The target is a type II secretion system F family protein from Clostridia, possibly a single domain of it: MPGFTYVAVDKKGKEKKGNIEADTREKVIDILKNDGLIPVSVKEQGALNKEIDFSIGKKVKPRDLSVFCRQFVSITQAGVPMKEALQMLSEQTENKWLKRAISEVLLSVEKGNTLADSMRGQSDIFPPMLINMVEAGENSGSLEMAFTRMAVQFEKEAKLKATIRKATIYPLLKTYKKL

The starting design is a 94-residue minibinder: DLKALIRLLEEEINDMKEEIKDFQRFLNELFGRVRRKNRKKIGGKGKEDAIEEIDEKIDRRKDRLQRQFQKMQQKRIRKLRKLAFQFRMLAMSS

Folding the sequences together gives this model.
Amino acid sequence: MPGFTYVAVDKKGKEKKGNIEADTREKVIDILKNDGLIPVSVKEQGALNKEIDFSIGKKVKPRDLSVFCRQFVSITQAGVPMKEALQMLSEQTENKWLKRAISEVLLSVEKGNTLADSMRGQSDIFPPMLINMVEAGENSGSLEMAFTRMAVQFEKEAKLKATIRKATIYPLLKTYKKL
Amino acid sequence: DLKALIRLLEEEINDMKEEIKDFQRFLNELFGRVRRKNRKKIGGKGKEDAIEEIDEKIDRRKDRLQRQFQKMQQKRIRKLRKLAFQFRMLAMSS
């Protein structure tokens, strides 16, 4: 049974993404409509579709990274040592790819690597800007300053993506209502 | 309406340009702390060549990070400008 990757919008304009197995693309569209969603994209899964969706279907979103940065600062400001803070974050993080990346960072730090170098080992999850900022924060003893700034940047990136989504979805919603 | 969406996108573009300047000020502060910590380790007197070499390395790292941020923001600005242009064309054709 073929798998499909979809992007849809609810009636509030919130984007929903997921995977559905169905016999045809039309059945996936029907399922989404029955759930009260407006289909934006439905693509059959395959090697080509994986490459096409790579930049859109990121495993870790800016909001996930902003929460991570904010929580790291909060926990370490409470006086919790970095290794314990990383352990707590790996347990609290719901995103499975980020959770695993934090666990690997903890293991690397326990082996004596710097935080920045440990995060560089997880570069598929942590963006280069974050890693480089953390390196500078480590070198200055200002990790809290570095993480706080990056939390702000990820929050702004999340807002930007929402703004673009709203800007592109309004014409689609208007067209959909007119059939 | 489309004019409101275009205005929103243009305001965001302007904010992103100001963020580049704000980020530069932030990096000056952060790397100022790096510089001060390194000078404390070196001890200062009689080591002017070592201090200058480290300061140049710090400046290169700061400039690289600023350029990386600016490049990222310029890509986003180009995407928003393209979107705003498409909305202007749509508004004119209706």

All structures here are computed, and every statement about binding is a prediction from a modeled interface, not a measurement.

The binder lays two helices against a mostly helical face of the target. On helix 1, F23, F26, L30 and F31 cover a nonpolar patch formed by the target's M133, A136 and M145, while E19 and D22 form salt bridges with its K156 and R149. On helix 2, L65, Q68 and F69 gather around target M129, and R76 pairs with target E157. Farther along, the binder's L5, L8, M16, L80 and F87 meet the stretch from target L160 to Y170. Every substitution below is in the binder, and each mutant is compared with its parent, the best design up to that point.

The first mutant is D22R+E29M. In the parent, D22 pairs with target R149 and E29 lies against target M145. Predicted affinity is lower. M29 still touches M145, though binder L30 no longer does, and R22 brings a positive charge close to target K156. Reversing a charge beside basic residues is a plausible cost, but the effects of the two substitutions cannot be separated.

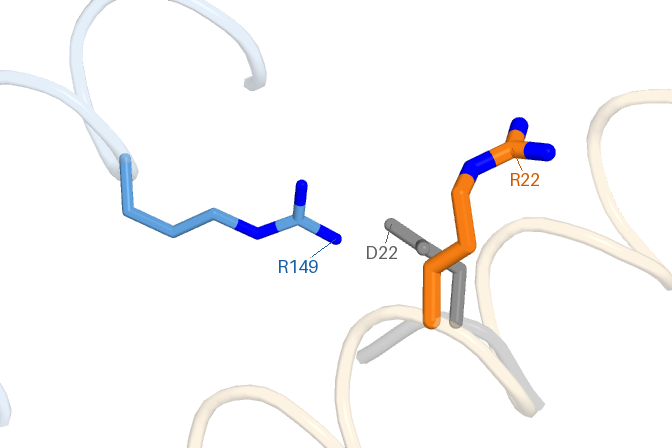
D22R beside target R149, with the old side chain in gray, the new one in orange and target residues in blue. The close-ups each come from a single predicted structure, whose polar contacts are dashed; a bond that most other predictions lack is treated as absent in the text.

In E19R+R61Y, the replaced glutamate forms a salt bridge with target K156, and the replaced arginine only grazes target E135. The mutant underperforms in silico. Y61 hydrogen bonds to E135 and rests on target A136, while R19 hydrogen bonds to target Q153. R19 also sits near K156, however, and swapping attraction for repulsion may outweigh those gains.

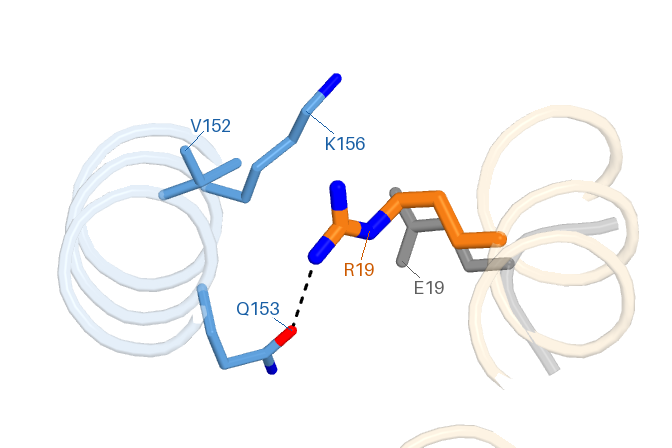
E19R with target V152, Q153 and K156.

F26Q+L30Q changes neighbors on helix 1: F26 covers target M133, M145 and R149, and L30 covers target A136 and M145. By the model, this mutant is far less likely to bind. It has no reliable placement on the target, so there are no new contacts to read. Burying polar amides against methionine and alanine is generally costly, which suggests that at least one of these positions needs to be hydrophobic.

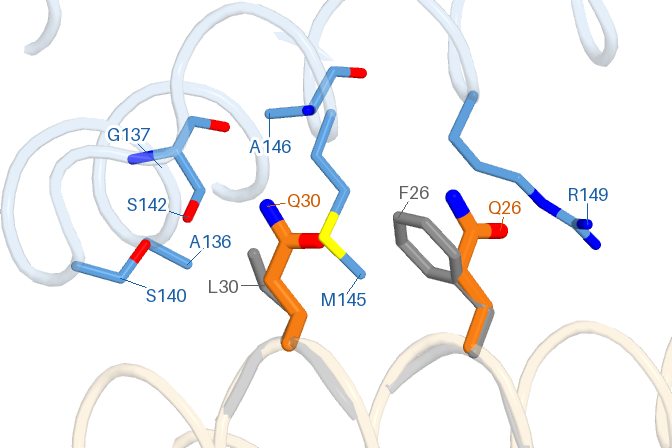
F26Q+L30Q laid onto the earlier design's pose, near target A136, M145 and R149.

Next comes R33Q+L65Q. R33 leans on target M145, and L65 contacts target M129, N132 and M133. Predicted affinity is about the same. Q33 hydrogen bonds to target S142, and Q65 keeps contact only with N132. A flat result can mean either that both substitutions are neutral or that they cancel.

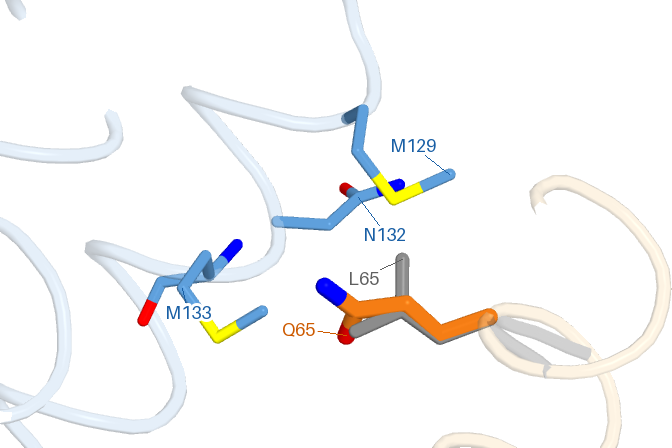
L65Q near target M129, N132 and M133, with the old binder laid onto the new pose.

L65Q alone replaces that same leucine, beside target M129, N132 and M133, and leaves R33 in place. It is superior by the score and becomes the parent. Q65 now hydrogen bonds to N132 while still touching M133, and binder V34 reaches target A136, although the D22 salt bridge and some phenylalanine contacts with M133 drop out. An amide probably suits this spot because it can pair with the asparagine. The comparison also suggests that R33Q offsets the benefit in the double mutant.

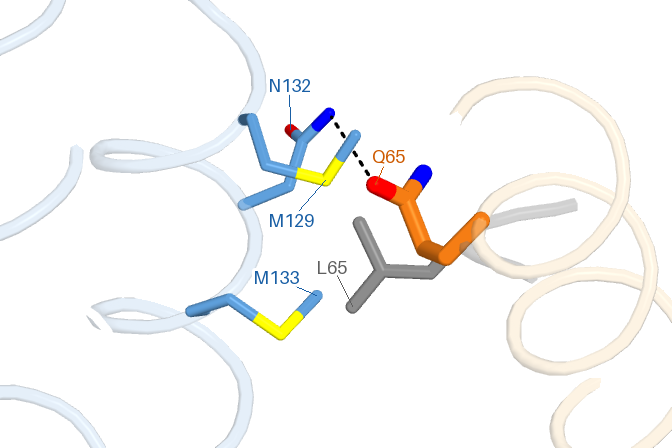
L65Q with target M129, N132 and M133.

L30M puts a longer, more flexible side chain where leucine meets target A136 and M145. The mutant is inferior by the score. M30 keeps both partners and adds target G137, S142 and A146, while binder L27 loses target M133. The contacts do not explain the decline, a reminder that touching more residues need not mean fitting better.

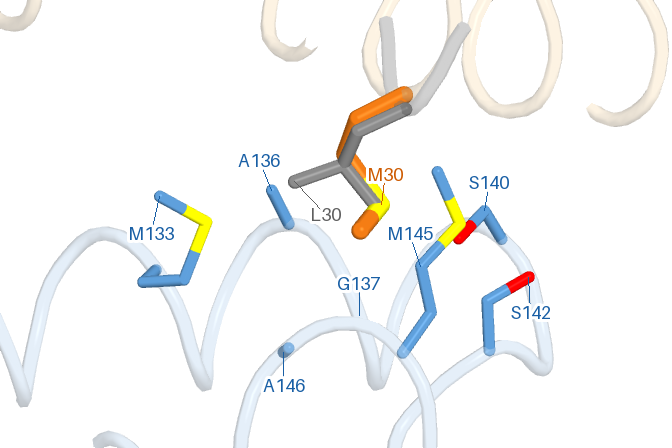
L30M among target A136, G137, S142, M145 and A146.

K37H replaces a lysine that rests on target S140. Predicted affinity is essentially unchanged, and the substitution is not kept. H37 touches target N139 as well as S140. This position at the edge of the interface seems to accept either side chain.

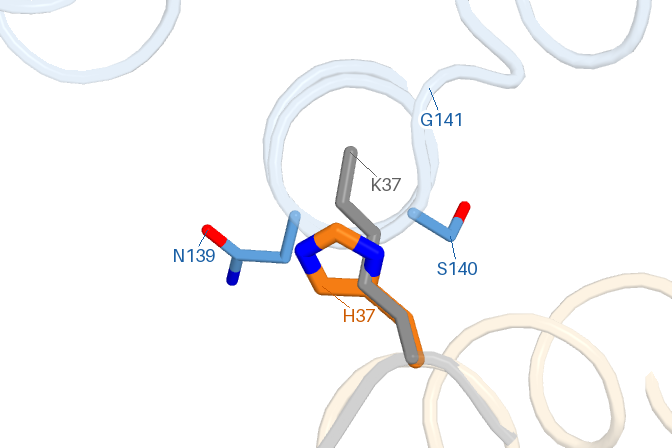
K37H beside target N139, S140 and G141.

L30F returns to the leucine over target A136 and M145, this time with an aromatic ring. The mutant performs on a par with the parent in silico, and L30 stays. F30 spreads over target M133, A136, G137, S142, M145 and A146, but binder R33 loses a hydrogen bond to S142 and binder V34 loses A136. There appears to be room for a ring, though neither it nor methionine improves on leucine.

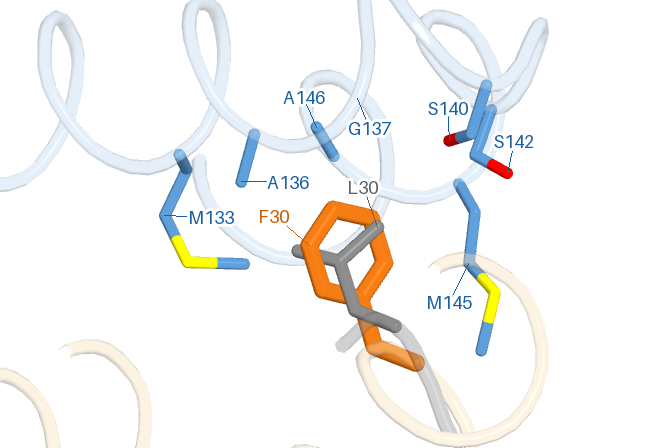
L30F among target M133, A136, G137, S142, M145 and A146.

F69V shrinks a helix 2 residue that spans target M129 and Q153. Predicted affinity falls. V69 reaches only M129, and the salt bridge between binder E19 and target K156 also disappears. Valine is probably too short to fill the space the ring occupies, and it is a poorer helix former.

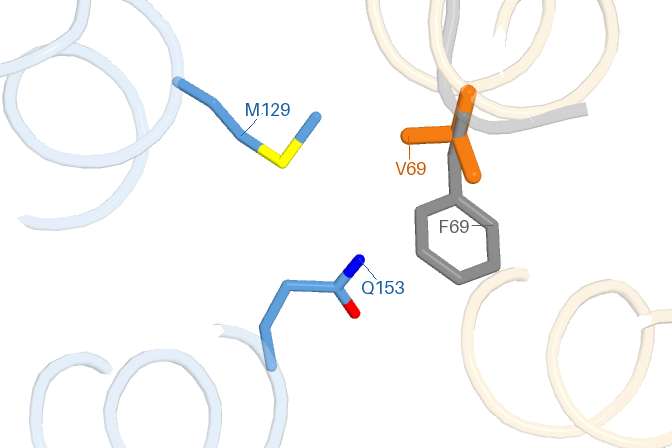
F69V with target M129 and Q153.

F31L+F69M exchanges two rings for other hydrophobic side chains, with F31 on target A136 and F69 on target M129 and Q153. The mutant underperforms badly in silico, and the model cannot settle on a pose for it. Hydrophobicity alone is evidently not enough. The size or shape of a ring probably matters, though this pair cannot show at which position.

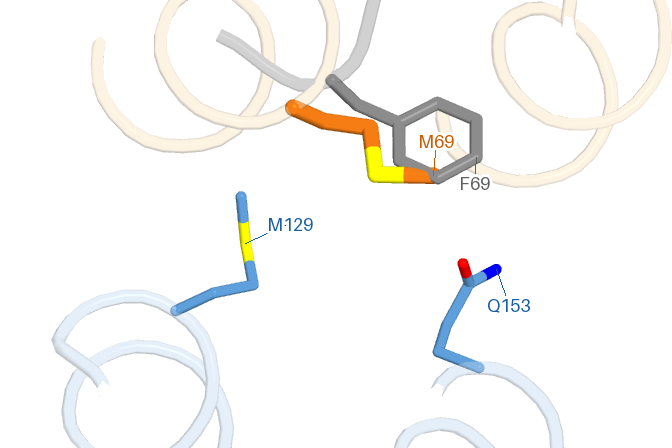
F69M, one of the two substitutions, with target M129 and Q153.

E29F places a ring where glutamate lies against target M145. By the model, the mutant is less likely to bind. F29 touches M145, but binder L30 and R33 both lose it, and binder V34 loses target A136. The earlier mutant containing E29M also separates L30 from M145, so a hydrophobic residue here may disturb its neighbors' packing more than it adds.

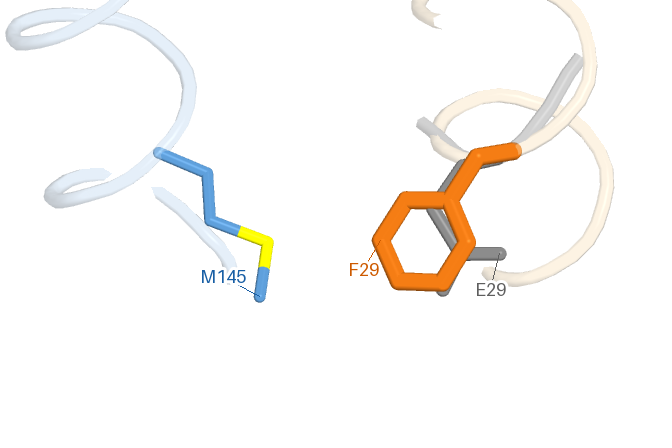
E29F beside target M145.

In R33E+F69Y, the original arginine hydrogen bonds to target S142 and leans on M145, while the original phenylalanine spans target M129 and Q153. Predicted affinity is much lower. Y69 keeps both partners and adds a hydrogen bond to Q153, whereas E33 only brushes target S140 and S142. The lost arginine contacts are a likely cause, in line with the hint from R33Q, but the tyrosine hydroxyl may carry its own cost.

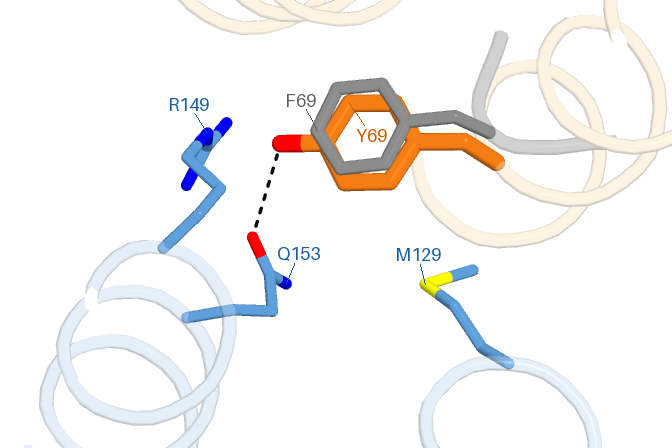
F69Y with target M129, R149 and Q153.

E19Q+Q68M alters the glutamate paired with target K156 and a glutamine that, in this parent, scarcely reaches target M129. The mutant outperforms the parent in silico, and both substitutions are carried forward. Q19 gives up the salt bridge but stays against K156 and hydrogen bonds to target Q153, as R19 does, without the arginine's positive charge. M68 settles against M129, a good nonpolar match. Binder E12 also gains a salt bridge to target K159 and contact with L160 and T163. Any of these changes could contribute.

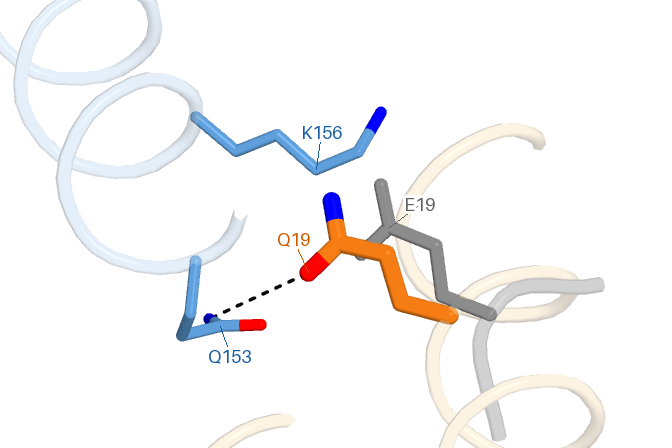
E19Q with target Q153 and K156.

L9Y+F31L changes two residues that each sit on a target alanine, L9 on A167 and F31 on A136. The mutant is far inferior by the score. Y9 adds contact with target I164 and a hydrogen bond to T168, but L31 hardly reaches A136. Binder E12 loses target K159 and T163, and binder Q65 loses its hydrogen bond to target N132. Both mutants containing F31L fare very poorly, which casts suspicion on it, although it is never tested alone.

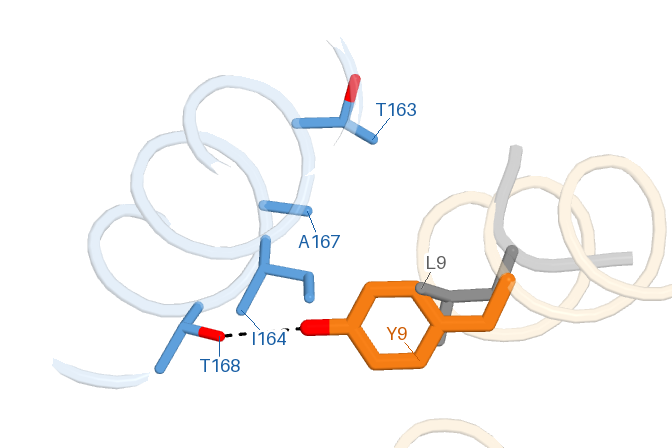
L9Y with target T163, I164, A167 and T168.

V34T introduces a hydroxyl, with little change in size, where valine touches target A136, N139 and S140. The mutant is about as likely to bind as the parent, by the model, so V34 remains. T34 hydrogen bonds to the S140 backbone but loses A136. The polar gain and the nonpolar loss may roughly balance.

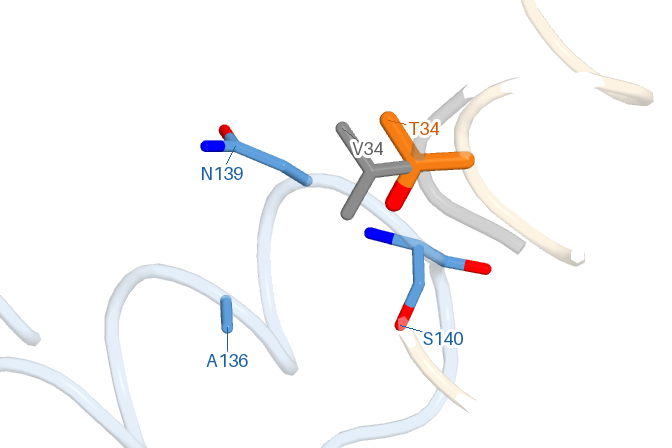
V34T with target A136, N139 and S140.

Q65N+L80V shortens two helix 2 side chains. Q65 hydrogen bonds to target N132 and touches M133, and L80 lies on target L160 and I164. Predicted affinity is higher, and both substitutions are kept. N65 preserves the hydrogen bond and the M133 contact, while V80 draws back until it only skims its partners. The shorter amide may hold the same bond with less flexibility to lose, but the contacts offer no clear explanation, and neither substitution can be credited alone.

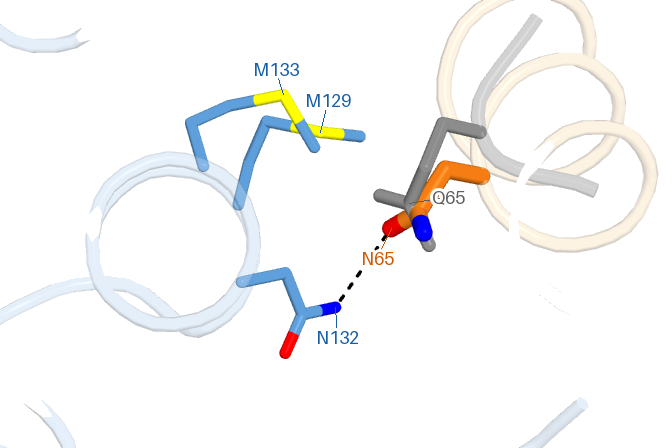
Q65N with target M129, N132 and M133.

This mutant is the best design overall. It differs from the start by E19Q+L65N+Q68M+L80V, has a confidently modeled interface, and is much higher in predicted affinity. Its sequence is: DLKALIRLLEEEINDMKEQIKDFQRFLNELFGRVRRKNRKKIGGKGKEDAIEEIDEKIDRRKDRNQRMFQKMQQKRIRKVRKLAFQFRMLAMSS

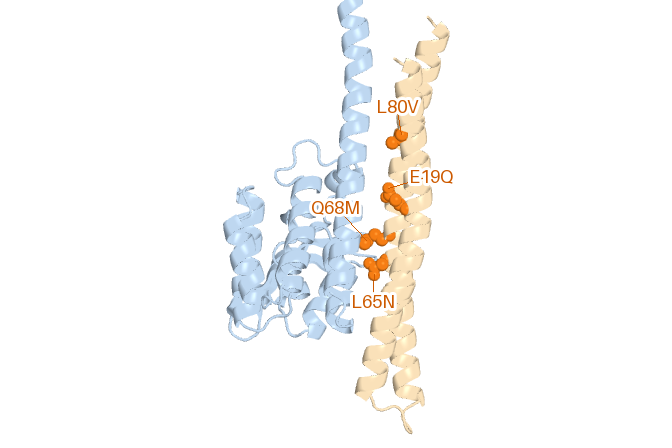
The final complex, with the target in pale blue, the binder in pale orange and side chains that differ from the start as orange spheres.

For this target, the predictions favor a hydrophobic center over M129, M133, A136 and M145, supplied by the binder's F23, F26, L27, L30, F31, M68 and F69. Leucine or phenylalanine serves at position 30, and the rings at 31 and 69 are best retained. Around that center, they favor an amide at 65 facing target N132 and arginine at 33 beside target S142 and M145. Glutamine at 19, facing target Q153, is also favored, though only tested together with M68. The best design extends its hold through binder E12, D15 and R76, paired with target K159, K156 and E157, and through nonpolar contacts from target L160 to P171. Binder positions 34 and 37 tolerate modest changes. The predictions argue against making positions 26 and 30 both polar, placing methionine at 30 or a large hydrophobic residue at 29, shrinking 69, and adding positive charge near target R149 and K156.